# Designing a minibinder against a MutS_I domain-containing protein

The target is a MutS_I domain-containing protein from Desulfonema magnum.

Target sequence: MLLTVPPFPVKLVTRYNELKQEAPDCVLLMQVGAFMQVMNDDARAVSEITGLKLQMFGDADDPVVLGGFPKSGMDKYVGRLVRAGRSVAIAPPG

Starting binder: SLSVEFDRLMDDPEKGVVFADIDDPNGNARVMAFDKKTKEVSEVSPDDPDVVKAVENGGGMDPENASEEELEIMRRAIAAVTALVLAQ

Here is the predicted structure of the unmutated complex.
């Protein structure tokens, strides 16, 4: 019964995917609360470049891959991504 | 609307704490710590080393893959954080 505990809901994944369609060639960093989040292929790219550890959630056959870091760490992560040749897109809250 | 939105819960089993990344009723992003033993809630900085470690190490709690024990912890944390924030 998960009806009363909705902290990582479909809405965040949906929003990430919608924004990604507008910046398909960028690593998308989406702000959620006090943290920046990356998902799926972008999460894997950030992990490979920076060592950020990832979490899998949702359906085991088709999980969402998630990485996150504090907003205050943005310059560090963006710097590493840019030096690795990646373009970065930043989405503010909401 | 007087609601607390929960963006993510992160478990720190070593410290016995659940961190909650929330948006309070005024739209402010805050991080709250729920102590599993004492059931007390306090506010912590998003830059707190334990919080940063939990986020960067993939410590998020996943309701779809949580045990019943984890779900109960999440429910208790959500209720306690909500009660504290709305009382302010």
């Amino acid at each position: 019964m998960l009806l009363t505990v909705p902290p990582f809901p479909v809405k965040l994944v949906t929003r990430y995917n919608e924004l990604k369609q507008e910046a398909p060639d960028c690593v998308l960093l989406m702000q959620v609360g006090a943290f920046m989040q990356v998902m799926n292929d972008d999460a894997r790219a950030v992990s490979e470049i920076t060592g950020l550890k990832l979490q899998m959630f949702g359906d085991a056959d088709d999980p969402v891959v998630l990485g996150g870091f504090p907003k205050s760490g943005m310059d560090k992560y963006v710097g590493r991504l840019v030096r690795a040749g990646r373009s970065v897109a930043i989405a503010p809250p909401g | 609307s007087l609601s607390v939105e929960f963006d993510r819960l992160m478990d720190d089993p070593e410290k016995g704490v659940v961190f909650a990344d929330i948006d309070d009723p005024n739209g402010n992003a805050r991080v709250m710590a729920f102590d599993k033993k004492t059931k007390e809630v306090s506010e912590v900085s998003p830059d707190d080393p334990d919080v940063v470690k939990a986020v960067e190490n993939g410590g998020g709690m996943d309701p779809e893959n949580a045990s019943e024990e984890e779900l109960e912890i999440m429910r208790r944390a959500i209720a306690a954080v909500t009660a504290l924030v709305l009382a302010q």

Every structure and binding outcome described here is computed, and none is measured.

## Design 1: R8E and D62E

Together, R8E and D62E are predicted to impair binding severely. In the starting template, Arg8 lies against target Phe8, while Asp62 rests on target Phe57 and hydrogen-bonds to the backbone of target Gly58. One substitution reverses a charge and the other lengthens an acidic side chain. The variant cannot be placed reliably, so the cause remains open.

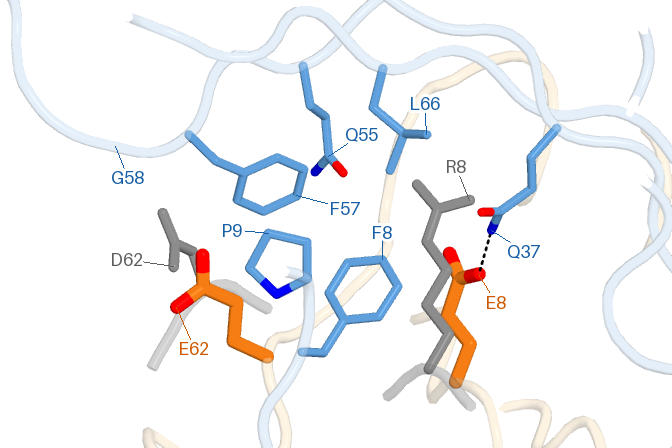
R8E and D62E near target Phe8, Phe57 and Gly58, with old side chains gray, new ones orange and target residues blue. Throughout, dashed lines are the polar contacts of just the one model drawn; the description keeps to bonds found in a majority of the models.

## Design 2: E56M and E64Q

With E56M and E64Q, the binder underperforms badly in silico. Glu56 lies against target Leu52, Phe69 and Pro70, hydrogen-bonds to target Tyr77, and pairs backbone to backbone with target Lys53. Methionine has no carboxylate and only grazes this area, which may explain the loss. Gln64 also gives up the contact Glu64 makes with target Gly58.

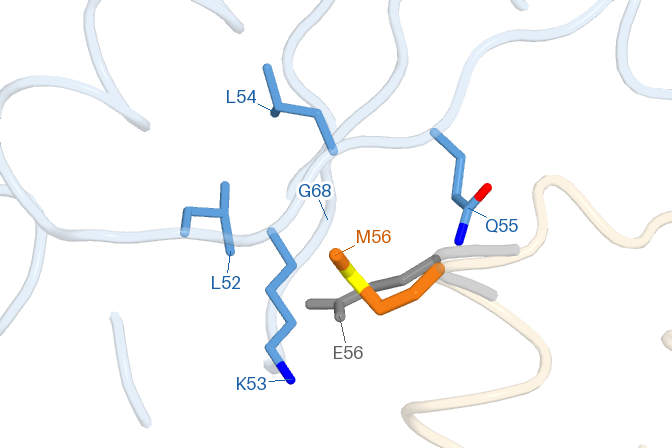
E56M near target Leu52, Lys53 and Gly68, with the old binder laid onto the new pose.

## Design 3: R8A and I78L

R8A with I78L is predicted to be harmful. Ala8 no longer reaches target Phe8, and Leu78 lacks the contact Ile78 makes with target Val5. Leucine is as hydrophobic as isoleucine but branches farther out, so shape may matter here, although either substitution could be responsible.

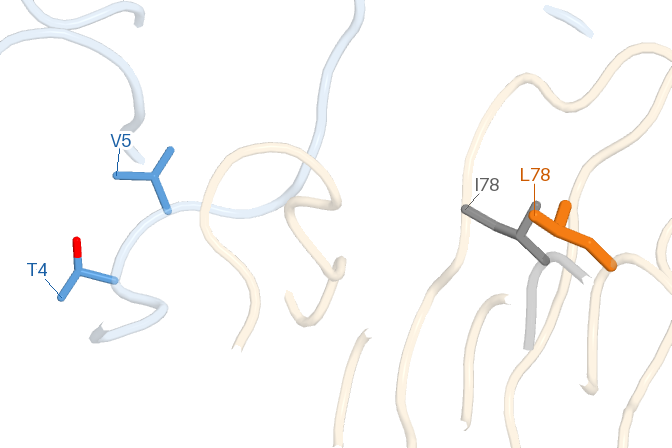
I78L beside target Thr4 and Val5.

## Design 4: R8Q and N57G

The binder carrying R8Q and N57G is predicted to bind more tightly, and it becomes the template. Gln8 trades the contact with target Phe8 for glancing ones with target Gln37, Phe57 and Leu66. Gly57 only skims target Lys53, which Asn57 leans against. These lighter contacts do not explain the gain. Shedding a charge or freeing the backbone at the end of the first helix might contribute.

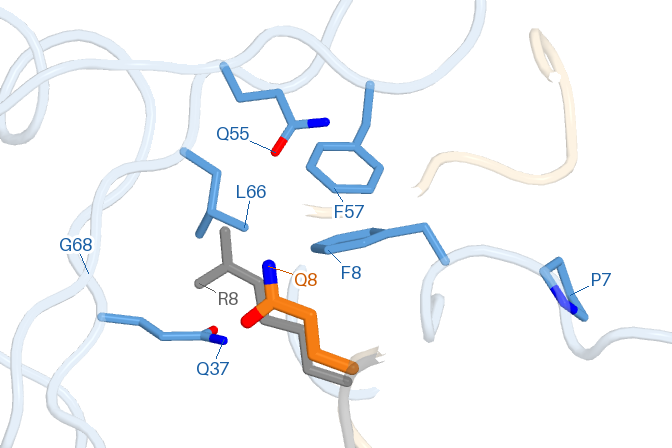
R8Q among target Phe8, Gln37, Phe57 and Leu66.

## Design 5: A29R and V52D

A29R and V52D are predicted to be very harmful, and no dependable complex emerges. In the template, Ala29 fits against target Gly33 and Ala34, and Val52 covers target Pro70. Arginine may be too large for the first site, while aspartate would put a charge against a nonpolar ring at the second.

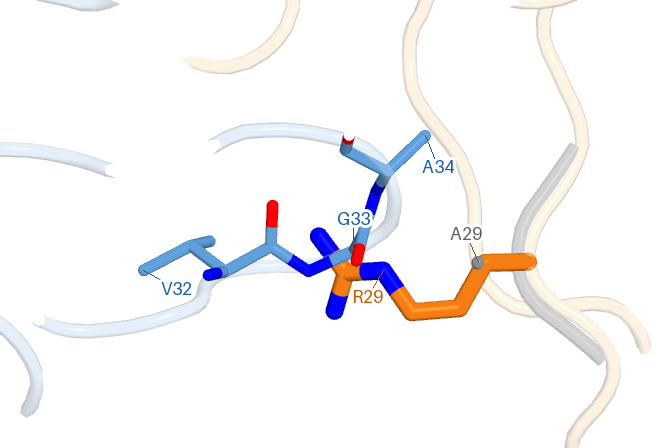
A29R near target Val32, Gly33 and Ala34, with the variant laid onto the earlier pose.

## Design 6: E56G and P63T

Combining E56G with P63T gives much weaker predicted binding. Without a side chain, binder position 56 loses its hold on target Leu52, Phe69, Pro70 and Tyr77, and glycine may also loosen the helix. Thr63 only brushes target Val5, where Pro63 sits firmly. The neighboring Asp62 loses its hydrogen bond to target Gly58, suggesting that the loop is disturbed too.

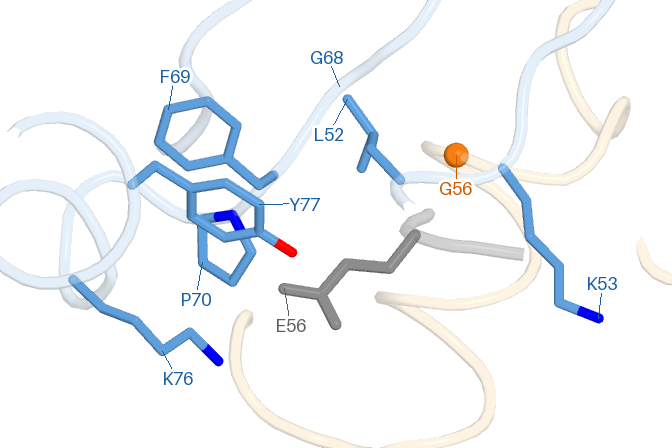
E56G near target Leu52, Phe69, Pro70 and Tyr77.

## Design 7: D21Y and E64H

D21Y with E64H underperforms the template by a wide margin in silico. Tyr21 still meets target Phe35 and His64 still meets target Gly58, so their own contacts explain little. Nearby, binder Asp7, Met10 and Ala29 lose target Val32, Phe35 and Gly33, respectively. A bulky ring at position 21 may hold the binder's sheet away from the target.

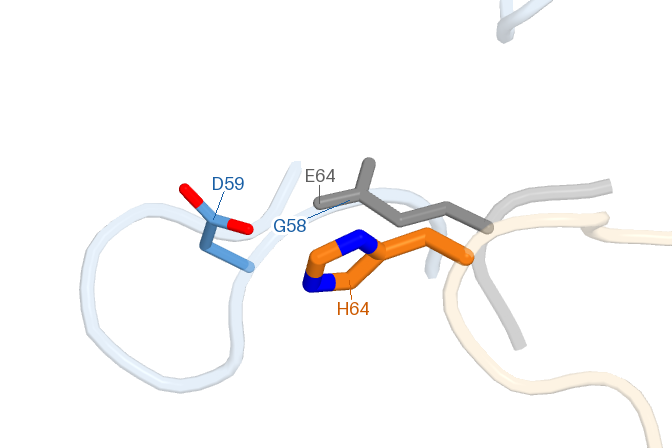
E64H beside target Gly58 and Asp59.

## Design 8: E56M and D62I

Paired with D62I, E56M is predicted to impair binding sharply. Met56 keeps only target Leu52 from the glutamate's partners. Ile62 contacts target Val5 in place of Phe57, and its side chain cannot hydrogen-bond to target Gly58. Binder Gly60 and Asn65 also lose their bonds to target Gln55 and Gly58. Hydrophobic bulk seems a poor replacement for this polar network.

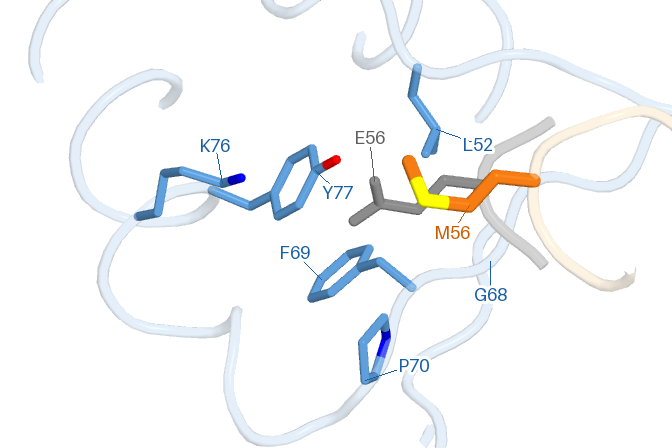
E56M near target Leu52, Phe69, Pro70 and Tyr77.

## Design 9: V51A and E56Y

V51A and E56Y yield a binder predicted to bind far more weakly. Ala51 falls short of target Phe35, which Val51 reaches. The pose shifts, and Tyr56 lies against target Phe35, Gln37 and Leu66 through Gly68, with hydrogen bonds to target Met36 and Gln55. This new footprint apparently does not make up for the lost glutamate and valine contacts.

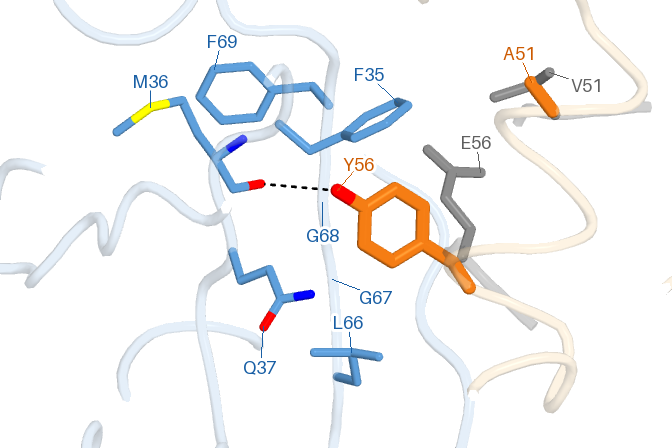
V51A and E56Y near target Phe35, Gln37 and Gly68, with the old binder laid onto the new pose.

## Design 10: D23K and D62K

The charge reversals D23K and D62K are predicted to do substantial harm. Asp23 only skims target Gly33, whereas Asp62 holds target Phe57 and Gly58. Neither lysine finds a lasting partner, the binder moves, and its Pro63, Glu64 and Asn65 lose their contacts. Lysine cannot accept a hydrogen bond as aspartate does, making position 62 the likelier cause.

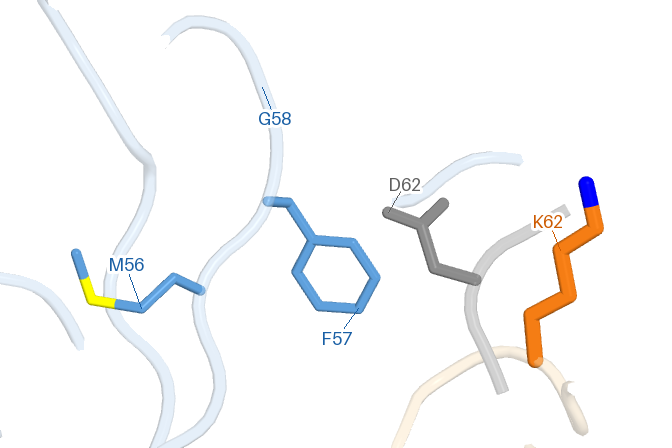
D62K near target Met56, Phe57 and Gly58.

## Design 11: E56L and E64L

In silico, E56L with E64L underperforms heavily. In a shifted pose, Leu56 contacts only target Gly68, and Leu64 lets go of target Gly58. Binder Gly60 also loses its bond to target Gln55. Although Glu56 has largely nonpolar neighbors, its polar tip may be what holds it among them.

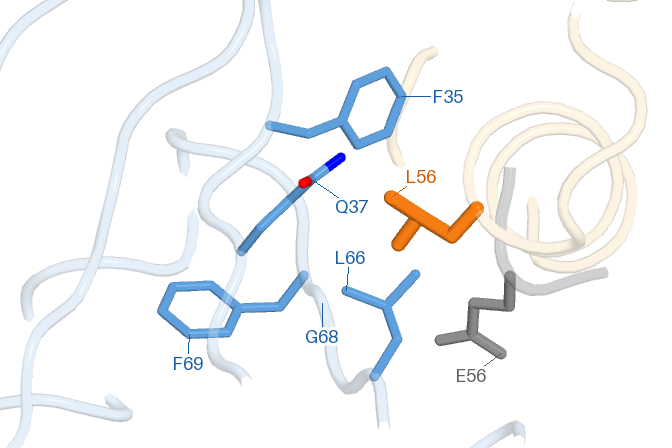
E56L near target Phe35, Gly68 and Phe69, with the old binder laid onto the new pose.

## Design 12: P46W and M74W

Introducing P46W and M74W is predicted to impair binding greatly, leaving no trustworthy pose. In the template, Pro46 contacts target Ala34 and Met74 contacts target Val5. Tryptophan could crowd either site, and replacing proline also removes a restraint on the binder's loop.

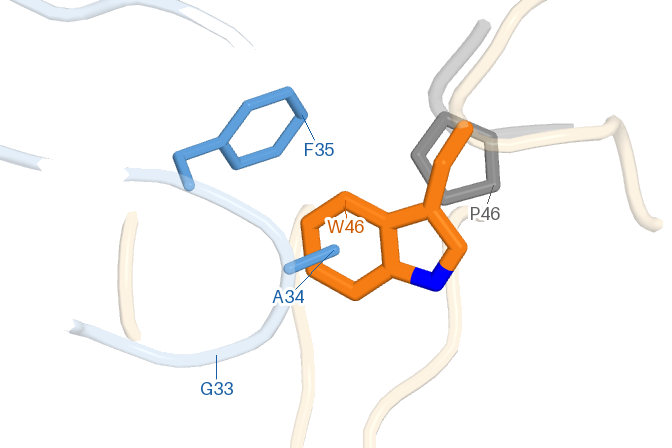
P46W near target Gly33, Ala34 and Phe35, with the variant laid onto the earlier pose.

## Design 13: M10Y and G59N

M10Y and G59N are predicted to improve binding, and both join R8Q and N57G in the template. Tyr10 keeps the methionine's contact with target Phe35, now ring against ring, while Asn59 grazes target Gln55 just as glycine does. Binder Asp7 gains a hydrogen bond to the backbone of target Gly33, binder Asp21 settles against that glycine, and the backbone of binder Gly58 bonds to target Gln55. The benefit may come from this closer fit, though neither substitution can be credited alone.

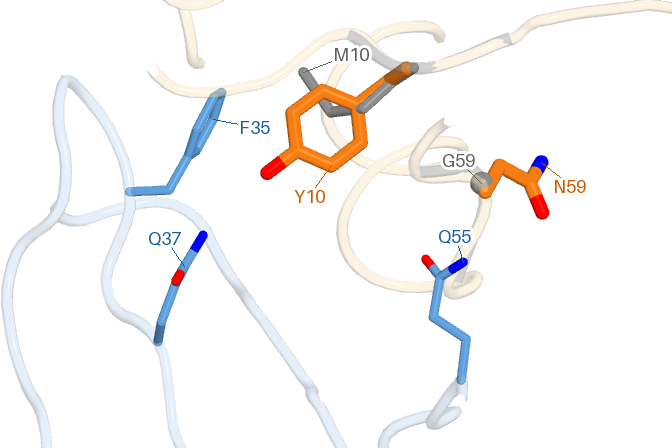
M10Y and G59N near target Phe35, Gln37 and Gln55.

## Design 14: Q8T and E56D

Predicted binding becomes much weaker with Q8T and E56D. Gln8 rests on target Phe57 in this template, but Thr8 only brushes target Gln37. Asp56 keeps target Phe69 while losing target Leu52, Lys53, Pro70 and Tyr77, and the pose shifts. Aspartate retains the charge with a shorter chain, suggesting that reach matters too.

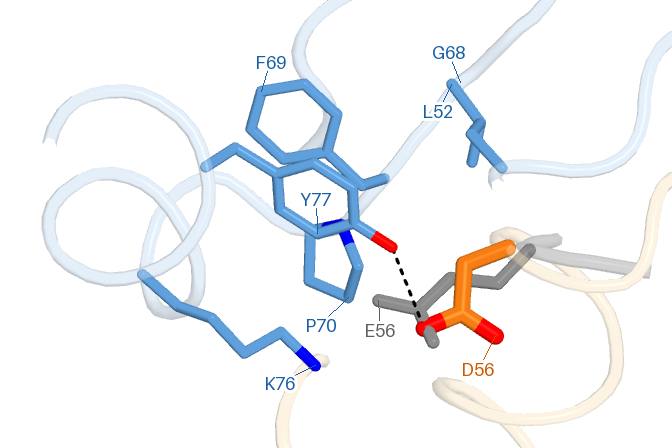
E56D near target Leu52, Phe69, Pro70 and Tyr77.

## Design 15: G60Q and M74I

G60Q with M74I underperforms in silico. Gln60 preserves the backbone bond to target Gln55 and adds contact with target Phe57. Neither methionine nor isoleucine at position 74 engages the target consistently here. The binder shifts, however, and its Asp7 loses target Gly33 while its Pro46 loses target Phe35. Making room for the glutamine may cost more than it brings.

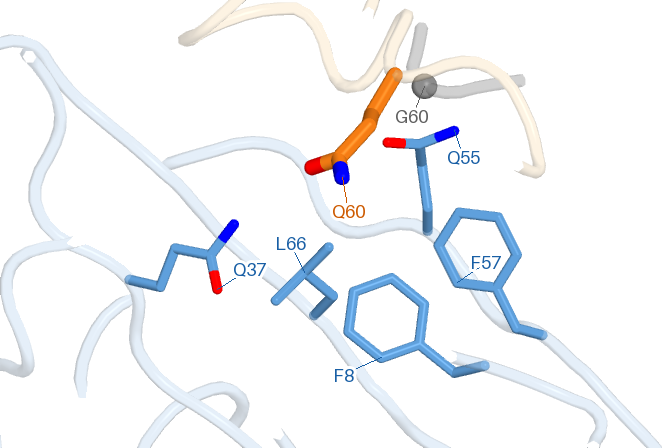
G60Q near target Gln37, Gln55 and Phe57.

## Design 16: N65I and A79V

N65I and A79V are predicted to be strongly harmful. Asn65 hydrogen-bonds to the backbone of target Gly58, which an isoleucine side chain cannot do, and Ile65 finds no replacement contact. Binder position 79 stays clear of the target before and after. The pose moves and binder Asp62 leaves target Phe57, consistent with Asn65 helping to anchor the loop.

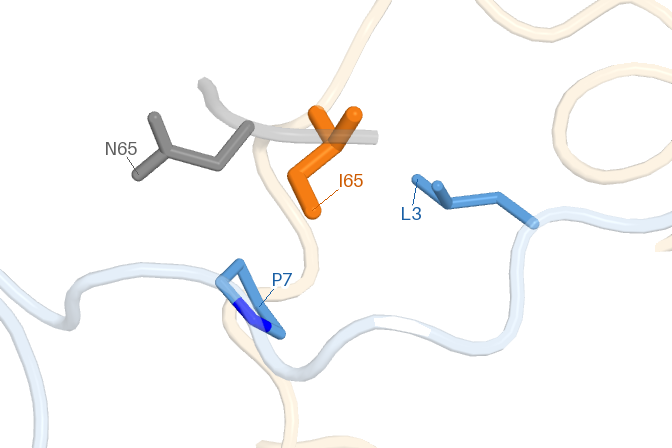
N65I near target Leu3 and Pro7, with the old binder laid onto the new pose.

## Design 17: Q8M and D21F

A large drop in predicted binding follows Q8M and D21F. Met8 keeps target Phe57 and adds target Phe8. Phe21 keeps target Phe35 but gives up the aspartate's contact with target Gly33 and its hydrogen bond to the backbone of target Ala34. Binder Asp7, Tyr10 and Ala29 lose interactions along the same stretch. As with tyrosine, a ring at position 21 seems to disrupt its neighbors.

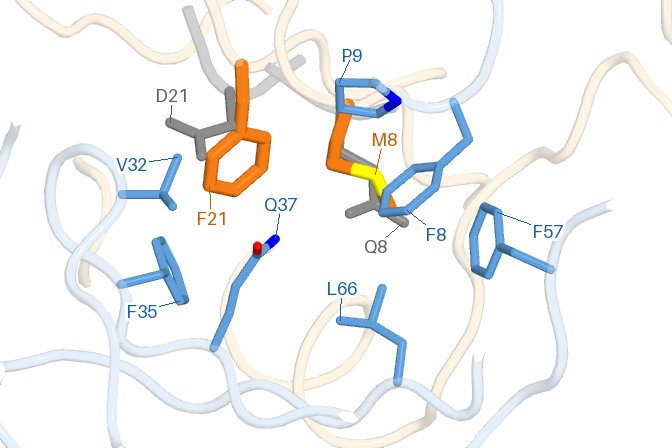
Q8M and D21F near target Phe8, Phe35 and Phe57.

## Design 18: V51H and G60Q

V51H together with G60Q is predicted to impair binding drastically, with no reliable placement of the binder. In the template, Val51 contacts target Phe35 and the Gly60 backbone bonds to target Gln55. G60Q still allows a pose in design 15, so suspicion falls on the larger, more polar histidine, though the comparison does not isolate it.

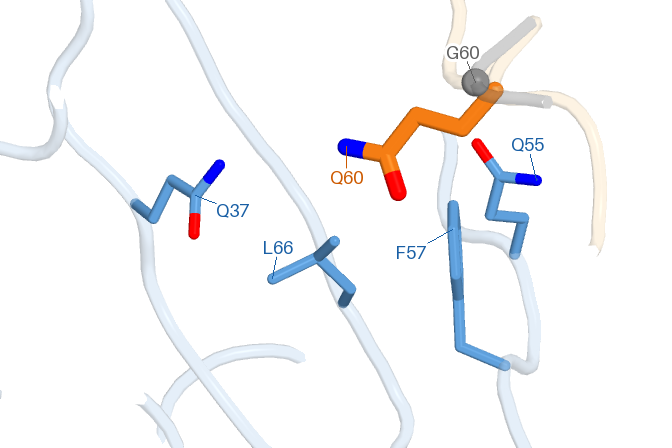
G60Q near target Gln55 and Phe57, with the variant laid onto the earlier pose.

## Design 19: Y10P and V55D

With Y10P and V55D, the binder is predicted to bind far more weakly, and its position is unresolved. Tyr10 and Val55 both contact target Phe35 in the template, and Val55 also covers target Gly68 and Phe69. Proline could break the binder's first strand, while aspartate would bury a charge on a hydrophobic surface.

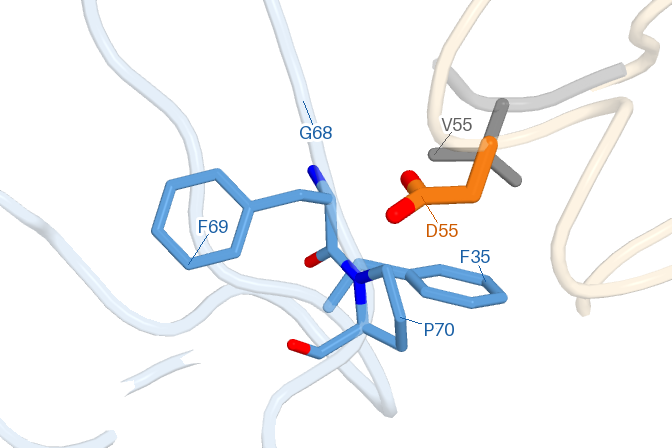
V55D near target Phe35, Gly68 and Phe69, with the variant laid onto the earlier pose.

## The final binder

The best binder is design 13, carrying R8Q, M10Y, N57G and G59N. It far outperforms the start in silico, with a confidently modelled interface.

Final sequence: SLSVEFDQLYDDPEKGVVFADIDDPNGNARVMAFDKKTKEVSEVSPDDPDVVKAVEGGNGMDPENASEEELEIMRRAIAAVTALVLAQ

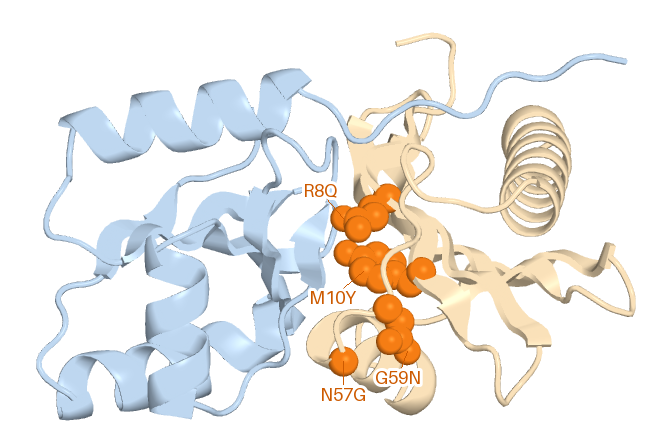
The final complex, with the target pale blue, the binder pale orange and side chains that differ from the start as orange spheres.

## What this target wants from a binder

Because the substitutions come in pairs, preferences at single positions are inferences. The predictions favor a close nonpolar fit around target Phe35, Phe69 and Pro70, supplied by binder Tyr10, Val31, Pro46, Val51, Val52 and Val55. Beside target Val32 through Ala34, they favor small residues: Ala29 for fit, and Asp7 and Asp21 for hydrogen bonds to the target's backbone.

The clearest preference is for glutamate at binder position 56, long enough to lie along target Leu52, Phe69 and Pro70 and polar enough to bond to target Tyr77. Every design that replaces it fares far worse. In the following loop, the predictions favor Gly58 and Gly60 bonding to target Gln55, with short, polar Asp62 and Asn65 bonding to target Gly58. Binder Gln8 against target Phe57 and Pro63 against target Val5 add to this edge.

The predictions discourage aromatic rings at binder position 21, charges in place of the interface valines, bulk at 29, 46 or 60, and hydrophobic replacements for the hydrogen-bonding side chains. They also favor keeping Glu64, although the final contacts do not show why.